Design review: a minibinder for a Cellia lipid-recognition protein

The starting design is a 73-residue minibinder with three helices, and it has no reliably predicted position on its target, an MD-2-related lipid-recognition domain-containing protein from Cellia. None of these binders has been made or tested, so every structure and binding outcome is computed.

Target sequence: MTGYWIACVLYVSSVMVSCIKLNFESFEQTFGEDSMLCDVRVRKFNRTTSVLNGTFHILHDVSNEVQYQLDMYYSRLGNQQYNQLPMKLPSAGICDFIANLYTVYPEITAMFVNFPVANECPITVRDMHVFDREFPSEIWPVVMRKAGLWKLAVNGVFQGKPRLAFSFTLRATNE

Starting binder sequence: SPMIDKYERLFNKAEKAGDLEKMFSVGLDFLEAIQAYRNAVDPGDEAAQAEIAEAERVAEIMHNTWYDRYNNP

Predicted starting complex, target first:
């Protein structure tokens, strides 16, 4: 009895559960510096960890008339050969998007200093700071924990016209 | 199309089993197979390009089916 239980525990402990760590690899703003200047970069914190650091400068008050959409890309080879996930994630006005972040992904709102509070609308001119923050890997969907390179592209649209675009990449590695 | 039939069968099997992780993985494998096929065929081959377009439409449906199930357990 005792020996069997110990063997079962050791077997479970020796079965490697593939843990995926996501590290920031890059950040790029492609459009809309006059609406929000994304003065942020990825930097190495140590040999295994990269962090996001800098300031997002909101240059104009905004509310739900600006719609935000997220597009997702995956490179199994971990290079620039991406396949875009064909899902159409619902767009949301920025105030509603932020309120949802507090409910579903409070780990993301916690990355920022001076982030808008829940239900703040309009969002006023401000500087939002990120001080050497890791990506919170625990929020990444379990089904999407696959090694390679993930790209998240955020697009803001006002009355059908592009207002803001930035993206960041996360390198997913087995630990 | 043999490619489309293969991945639809795998996706439907995973969906019947309620295996959300497998449904997602099949969808990614299909996207990669579509890209491999695109790389192998002549861009001017209209029949092959039509098959690719249909496969991409099917992949979108599969991904949206998975997404709806994932968010409405």
């Amino acid at each position: 009895m005792t020996g069997y239980w110990i063997a079962c525990v050791l077997y479970v402990s020796s079965v490697m559960v593939s843990c995926i760590k996501l590290n920031f690899e890059s950040f790029e703003q492609t459009f809309g510096e006059d609406s929000m200047l994304c003065d942020v970069r990825v930097r190495k914190f140590n040999r295994t960890t990269s962090v996001l650091n800098g300031t997002f400068h909101i240059l104009h008050d905004v509310s739900n008339e600006v719609q935000y959409q997220l597009d997702m890309y995956y490179s199994r080879l971990g290079n620039q050969q991406y396949n875009q996930l064909p899902m159409k994630l619902p767009s949301a006005g920025i105030c509603d998007f932020i309120a949802n972040l507090y409910t579903v992904y409070p780990e993301i709102t916690a990355m920022f200093v001076n982030f808008p509070v829940a239900n703040e609308c309009p969002i006023t001119v401000r500087d939002m700071h990120v001080f050497d923050r890791e990506f919170p890997s625990e929020i990444w969907p379990v089904v999407m924990r696959k090694a390679g390179l993930w790209k998240l592209a955020v697009n803001g649209v006002f009355q059908g016209k592009p207002r803001l675009a930035f993206s960041f990449t996360l390198r997913a590695t087995n630990e | 199309s043999p490619m489309i039939d293969k991945y639809e069968r795998l996706f439907n099997k995973a969906e019947k089993a309620g295996d959300l992780e497998k449904m997602f993985s099949v969808g990614l494998d299909f996207l990669e197979a579509i890209q491999a096929y695109r790389n192998a065929v002549d861009p001017g081959d209209e029949a092959a390009q039509a098959e690719i377009a249909e496969a991409e439409r099917v992949a979108e449906i599969m991904h949206n089916t998975w997404y709806d199930r994932y968010n409405n357990p």

Each round edits the reference, meaning the best binder so far, and is judged against it.

Round 1. Glu32→Asp shortens an acidic side chain on helix 2, where the unsettled starting pose leaves the glutamate without assignable contacts. This variant is predicted to bind far more tightly than the starting design and becomes the reference. Asp32 forms a salt bridge with target Arg76 and a hydrogen bond to target Asn83. The charge is unchanged, so the gain probably comes from geometry: a shorter, less flexible side chain may hold the carboxylate where both partners can reach it.

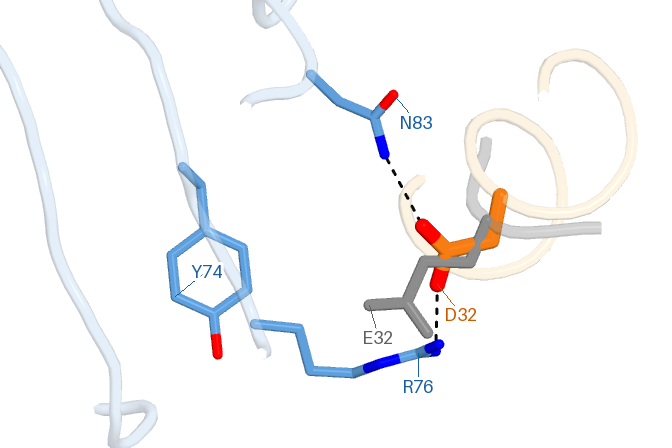
Glu32→Asp, with the old side chain in gray, the new one in orange and target Tyr74, Arg76 and Asn83 in blue. Here and below, any dashes link polar atoms that lie close in one sampled model; the discussion ignores those that don't recur across predictions.

Round 2. Arg69→Ala removes a long, positive side chain on helix 3 that has no lasting contact with the target. Predicted binding holds steady, and the reference keeps arginine. Alanine finds no partner either, suggesting that this position lies outside the interface.

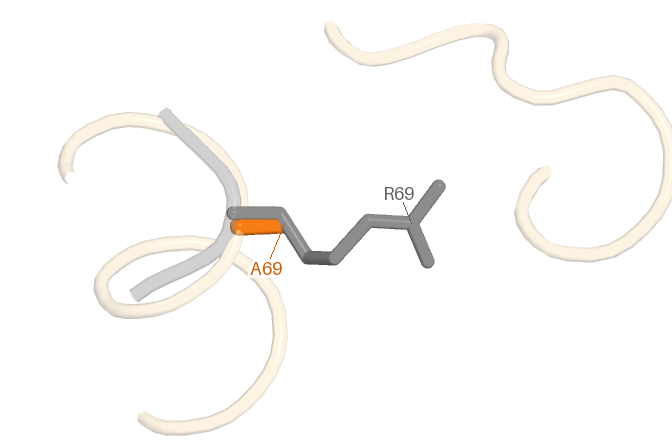
Arg69→Ala, with no target residue near enough to draw.

Round 3. Tyr70→Phe takes the hydroxyl off a helix 3 ring that rests against target Pro141 and Val143. With this edit, the binder's modelled hold tightens, and the variant becomes the reference. Phe70 keeps both partners, while binder Leu28 trades contact with target Lys146 for target Leu85. Proline and valine offer a nonpolar surface, which likely suits a ring with no hydroxyl to pull out of water.

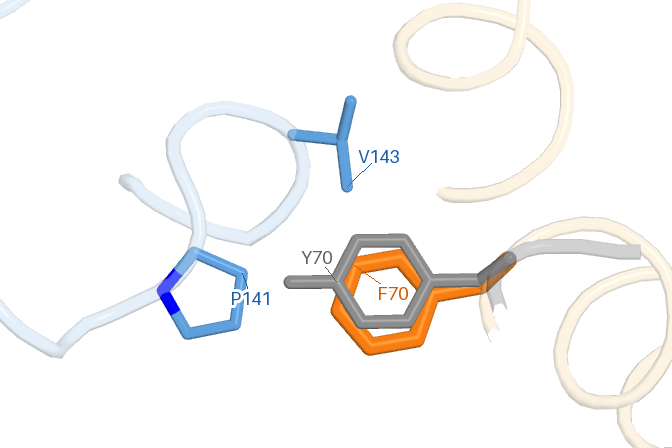
Tyr70→Phe beside target Pro141 and Val143.

Round 4. Tyr67→Met and Arg69→Gln come together on helix 3. Tyr67 lies against target Met87, Leu89 and Pro90, while Arg69 has no regular partner. The variant is expected to bind about as tightly as the reference, and neither edit is kept. Met67 touches only target Met87, Gln69 stays free, and binder Trp66 gains contact with Met87. That added packing may offset what the tyrosine ring supplied.

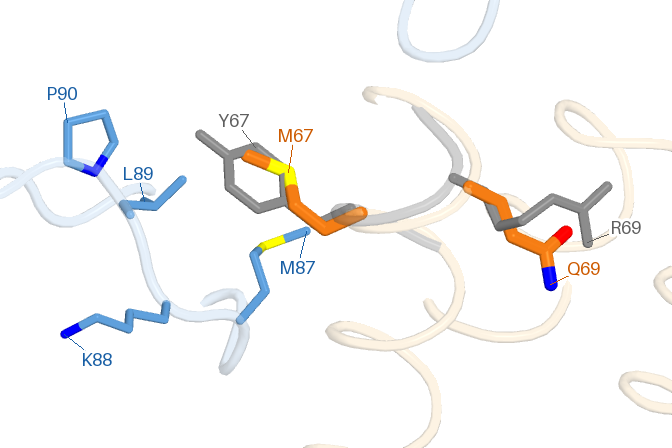
Tyr67→Met and Arg69→Gln, with target Met87, Lys88, Leu89 and Pro90.

Round 5. Asp5→Glu lengthens an acidic residue on helix 1 that does not consistently meet the target. The takeaway is that computed binding stays level, so the reference stands. Glu5 also fails to engage the target, which probably explains why the extra length matters little.

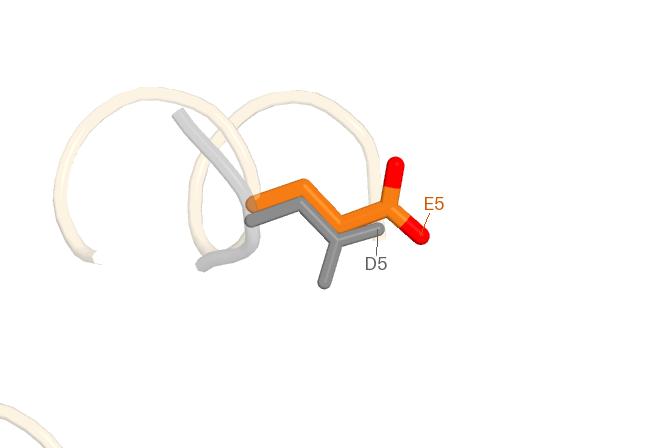
Asp5→Glu, with no target residue within drawing range.

Round 6. Arg69→Ala returns, now in the design carrying Phe70, where the arginine still lacks a stable target contact. The predicted hold is essentially unchanged, and the edit is again left out. Ala69 makes no lasting contact, consistent with a side chain that contributes little in either background.

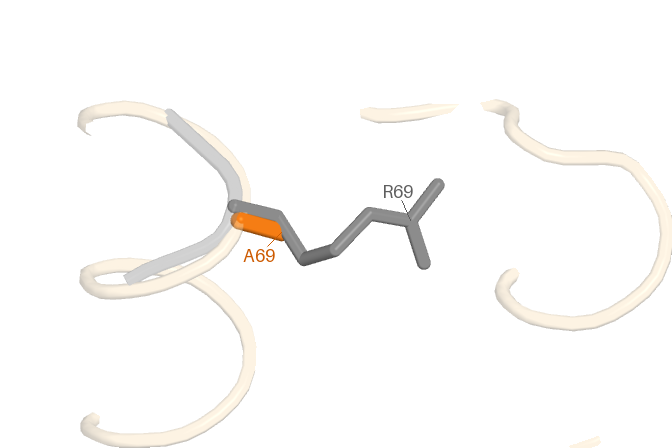
Arg69→Ala, with no target residue close enough to appear.

Round 7. Phe24→Asn puts a small amide on helix 2 in place of a ring nestled among target Leu85, Met144, Lys146 and Trp150. This variant is predicted to bind far less tightly than the reference and is dropped. It has no dependable pose from which to read new contacts. The ring likely anchors the binder in a largely hydrophobic patch that asparagine is too small and polar to fill.

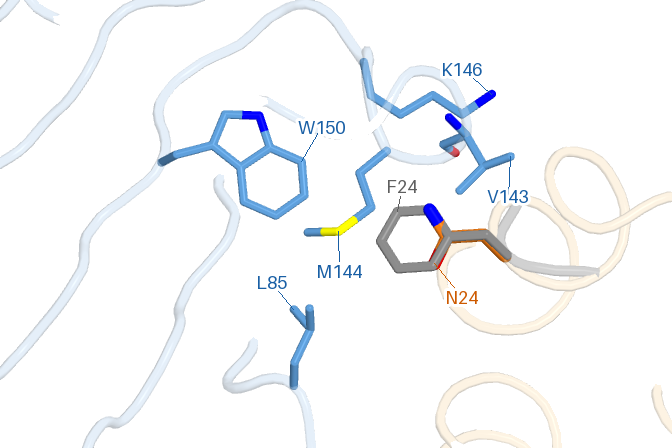
Phe24→Asn laid onto the reference pose, with target Leu85, Val143, Met144, Lys146 and Trp150.

Round 8. Leu31→Thr changes a helix 2 residue that sits against target Asn83 and Pro86. Predicted binding deteriorates sharply, so Leu31 stays. The binder no longer settles into a clear position. Threonine is shorter, more polar and branched next to the backbone, so it may both lose the packing and weaken the helix.

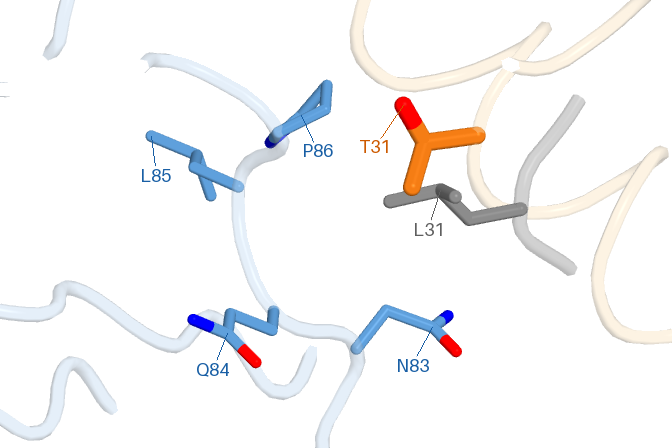
Leu31→Thr beside target Asn83, Gln84, Leu85 and Pro86.

Round 9. Leu28→Met and Asp32→Thr both alter helix 2. Leu28 touches target Tyr74 and Leu85, while Asp32 pairs with target Arg76 and hydrogen-bonds to Asn83. With these edits, the modelled hold loosens greatly, and both are discarded. The variant cannot be placed reliably. Losing the carboxylate is a plausible cause, given round 1, but the effect of methionine cannot be separated from it.

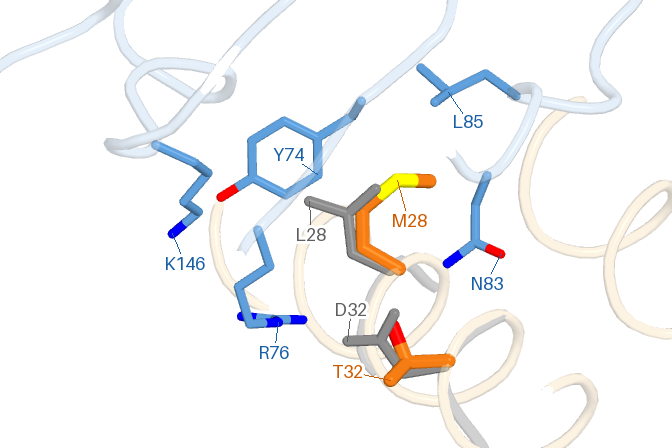
Leu28→Met and Asp32→Thr laid onto the reference pose, with target Tyr74, Arg76, Asn83, Leu85 and Lys146.

Round 10. Asn39→Gln extends an amide farther along helix 2, where it has no persistent target partner. The variant is computed to bind about as tightly as the reference, which stays in place. Gln39 gains no steady contact, so the position appears to lie beyond the binding surface.

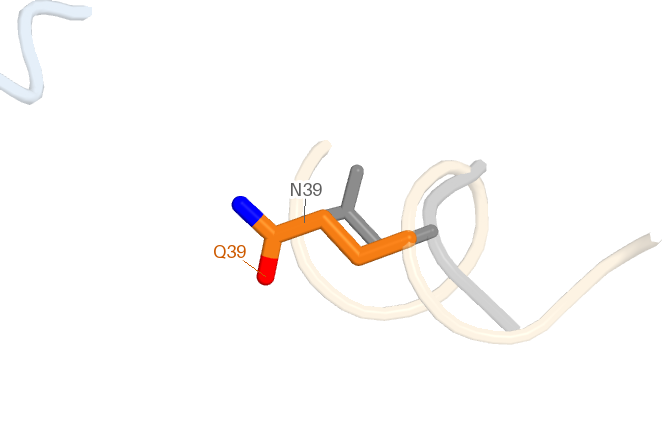
Asn39→Gln, with no target residue near enough to show.

Round 11. Leu31→Tyr places a large aromatic side chain where leucine meets target Asn83 and Pro86. Here, expected binding deteriorates severely, and the reference is retained. No trustworthy pose emerges. Tyrosine may be too bulky to lie against this target loop. Together with the threonine result, this suggests a need for a nonpolar side chain of about leucine's size.

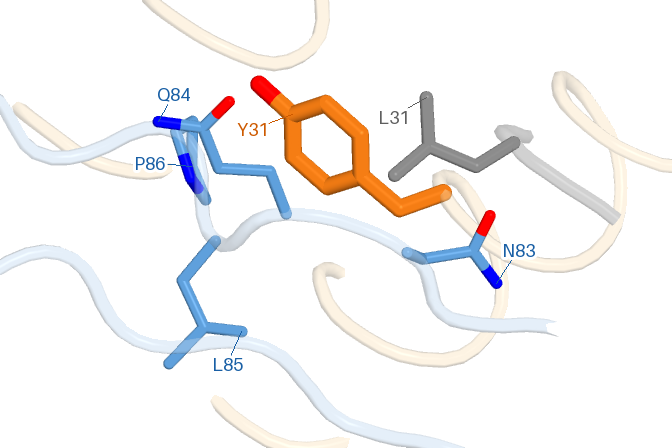
Leu31→Tyr with target Asn83, Gln84, Leu85 and Pro86.

Round 12. Phe24→Trp enlarges the ring that contacts target Leu85, Met144, Lys146 and Trp150. With tryptophan, the predicted hold becomes much looser, so Phe24 remains. Trp24 still reaches target Leu85, Met144 and Trp150 but exchanges Lys146 for Val143. Binder Ser25 loses its hydrogen bond to target Lys146, and binder Leu28 leaves target Leu85. The larger ring probably disturbs the seating of helix 2, implying that fit matters as well as aromatic character.

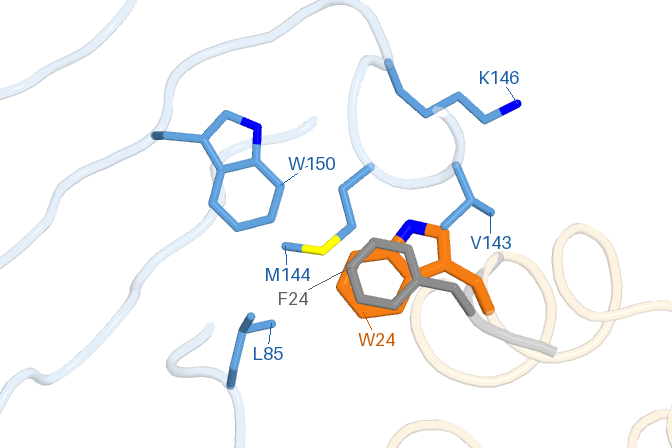
Phe24→Trp among target Leu85, Val143, Met144, Lys146 and Trp150.

Round 13. Leu20→Ala and Glu21→Ala trim the beginning of helix 2. Leu20 only grazes target Val143, while Glu21 rests on that valine and forms a salt bridge with target Lys146. The variant is predicted to bind far less tightly than the reference and is set aside. Both alanines keep similar contact with Val143, but the salt bridge disappears, and binder Leu28 now touches Lys146. Removing a polar partner for the lysine may be the cost, although neither edit is isolated.

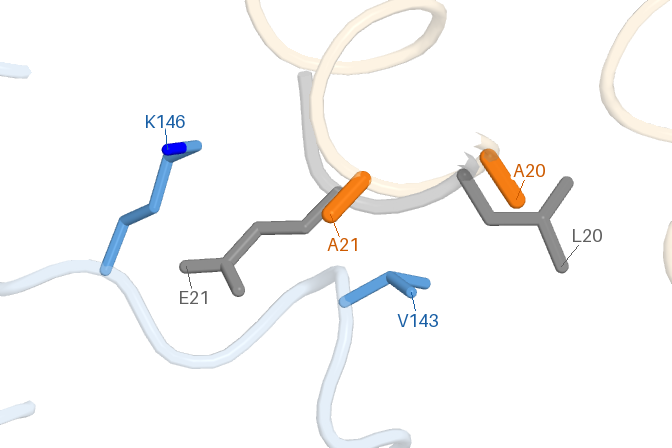
Leu20→Ala and Glu21→Ala near target Val143 and Lys146.

Round 14. Glu21→Tyr substitutes a neutral aromatic residue for the glutamate that meets target Val143 and pairs with target Lys146. Modelled binding holds steady, and the reference keeps glutamate. Tyr21 lies against both target residues and hydrogen-bonds to the lysine, while binder Leu20 packs more fully against Val143. The salt bridge therefore seems replaceable when other polar and packing contacts take over.

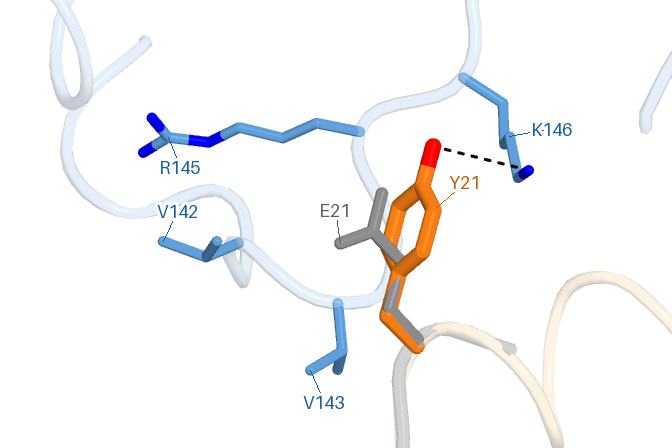
Glu21→Tyr with target Val142, Val143, Arg145 and Lys146.

Round 15. Met62→Ile and His63→Phe change neighbours on helix 3. Met62 has no sustained target contact, whereas His63 touches target Pro86 and Met87. With this pair, the computed hold tightens, and both edits enter the reference. Ile62 remains unengaged, while Phe63 keeps the histidine's partners and adds target Leu85, which binder Leu28 gives up. A more hydrophobic ring plausibly suits this nonpolar stretch, but the gain can be credited only to the pair.

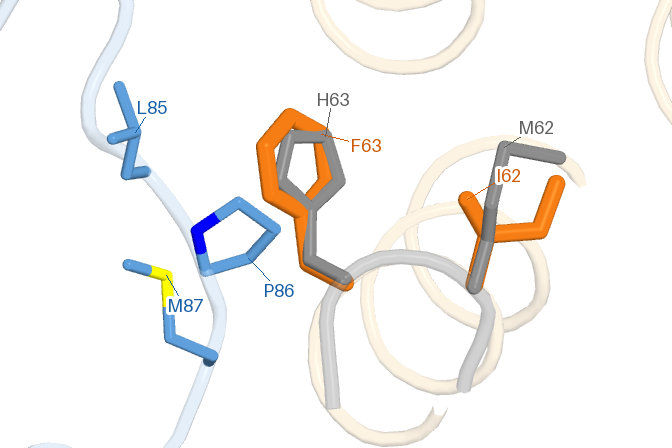
Met62→Ile and His63→Phe, with target Leu85, Pro86 and Met87.

The best design overall carries Glu32→Asp, Met62→Ile, His63→Phe and Tyr70→Phe. It has a confidently modelled interface and is predicted to bind far more tightly than the starting design.

Final binder sequence: SPMIDKYERLFNKAEKAGDLEKMFSVGLDFLDAIQAYRNAVDPGDEAAQAEIAEAERVAEIIFNTWYDRFNNP

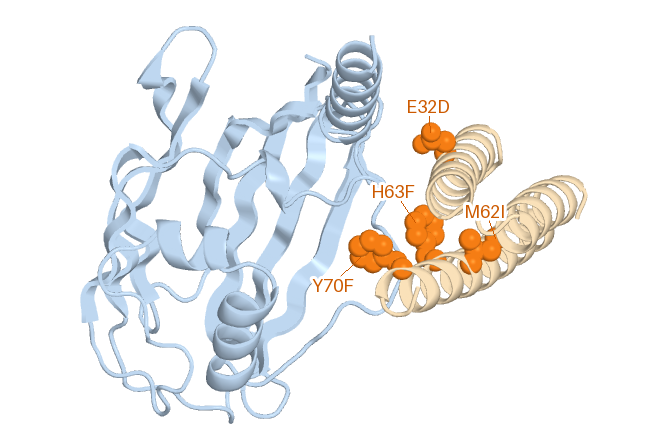
The final complex, with the target in pale blue, the binder in pale orange and side chains that differ from the start as orange spheres.

The predictions favor a binder that presents helices 2 and 3 to a site made mostly of target loops. On helix 2, they favor phenylalanine at 24 against target Leu85, Met144, Lys146 and Trp150, and leucine at 31 against target Asn83 and Pro86. A short acid at 32 engages target Arg76 and Asn83, with binder Asp29 also pairing with the arginine. Target Lys146 appears to want polar partners, supplied by binder Ser25 and either glutamate or tyrosine at 21.

On helix 3, the predictions favor nonpolar rings: Phe70 against target Pro141 and Val143, and Phe63, tried only alongside Ile62, against target Leu85 through Met87. Methionine at 67 is tolerated in the pairing tried, and the edits at binder positions 5, 39 and 69 bring no predicted gain. The changes to avoid are shrinking or enlarging the side chains at 24 and 31, cutting both 20 and 21 to alanine, and combining Met28 with Thr32.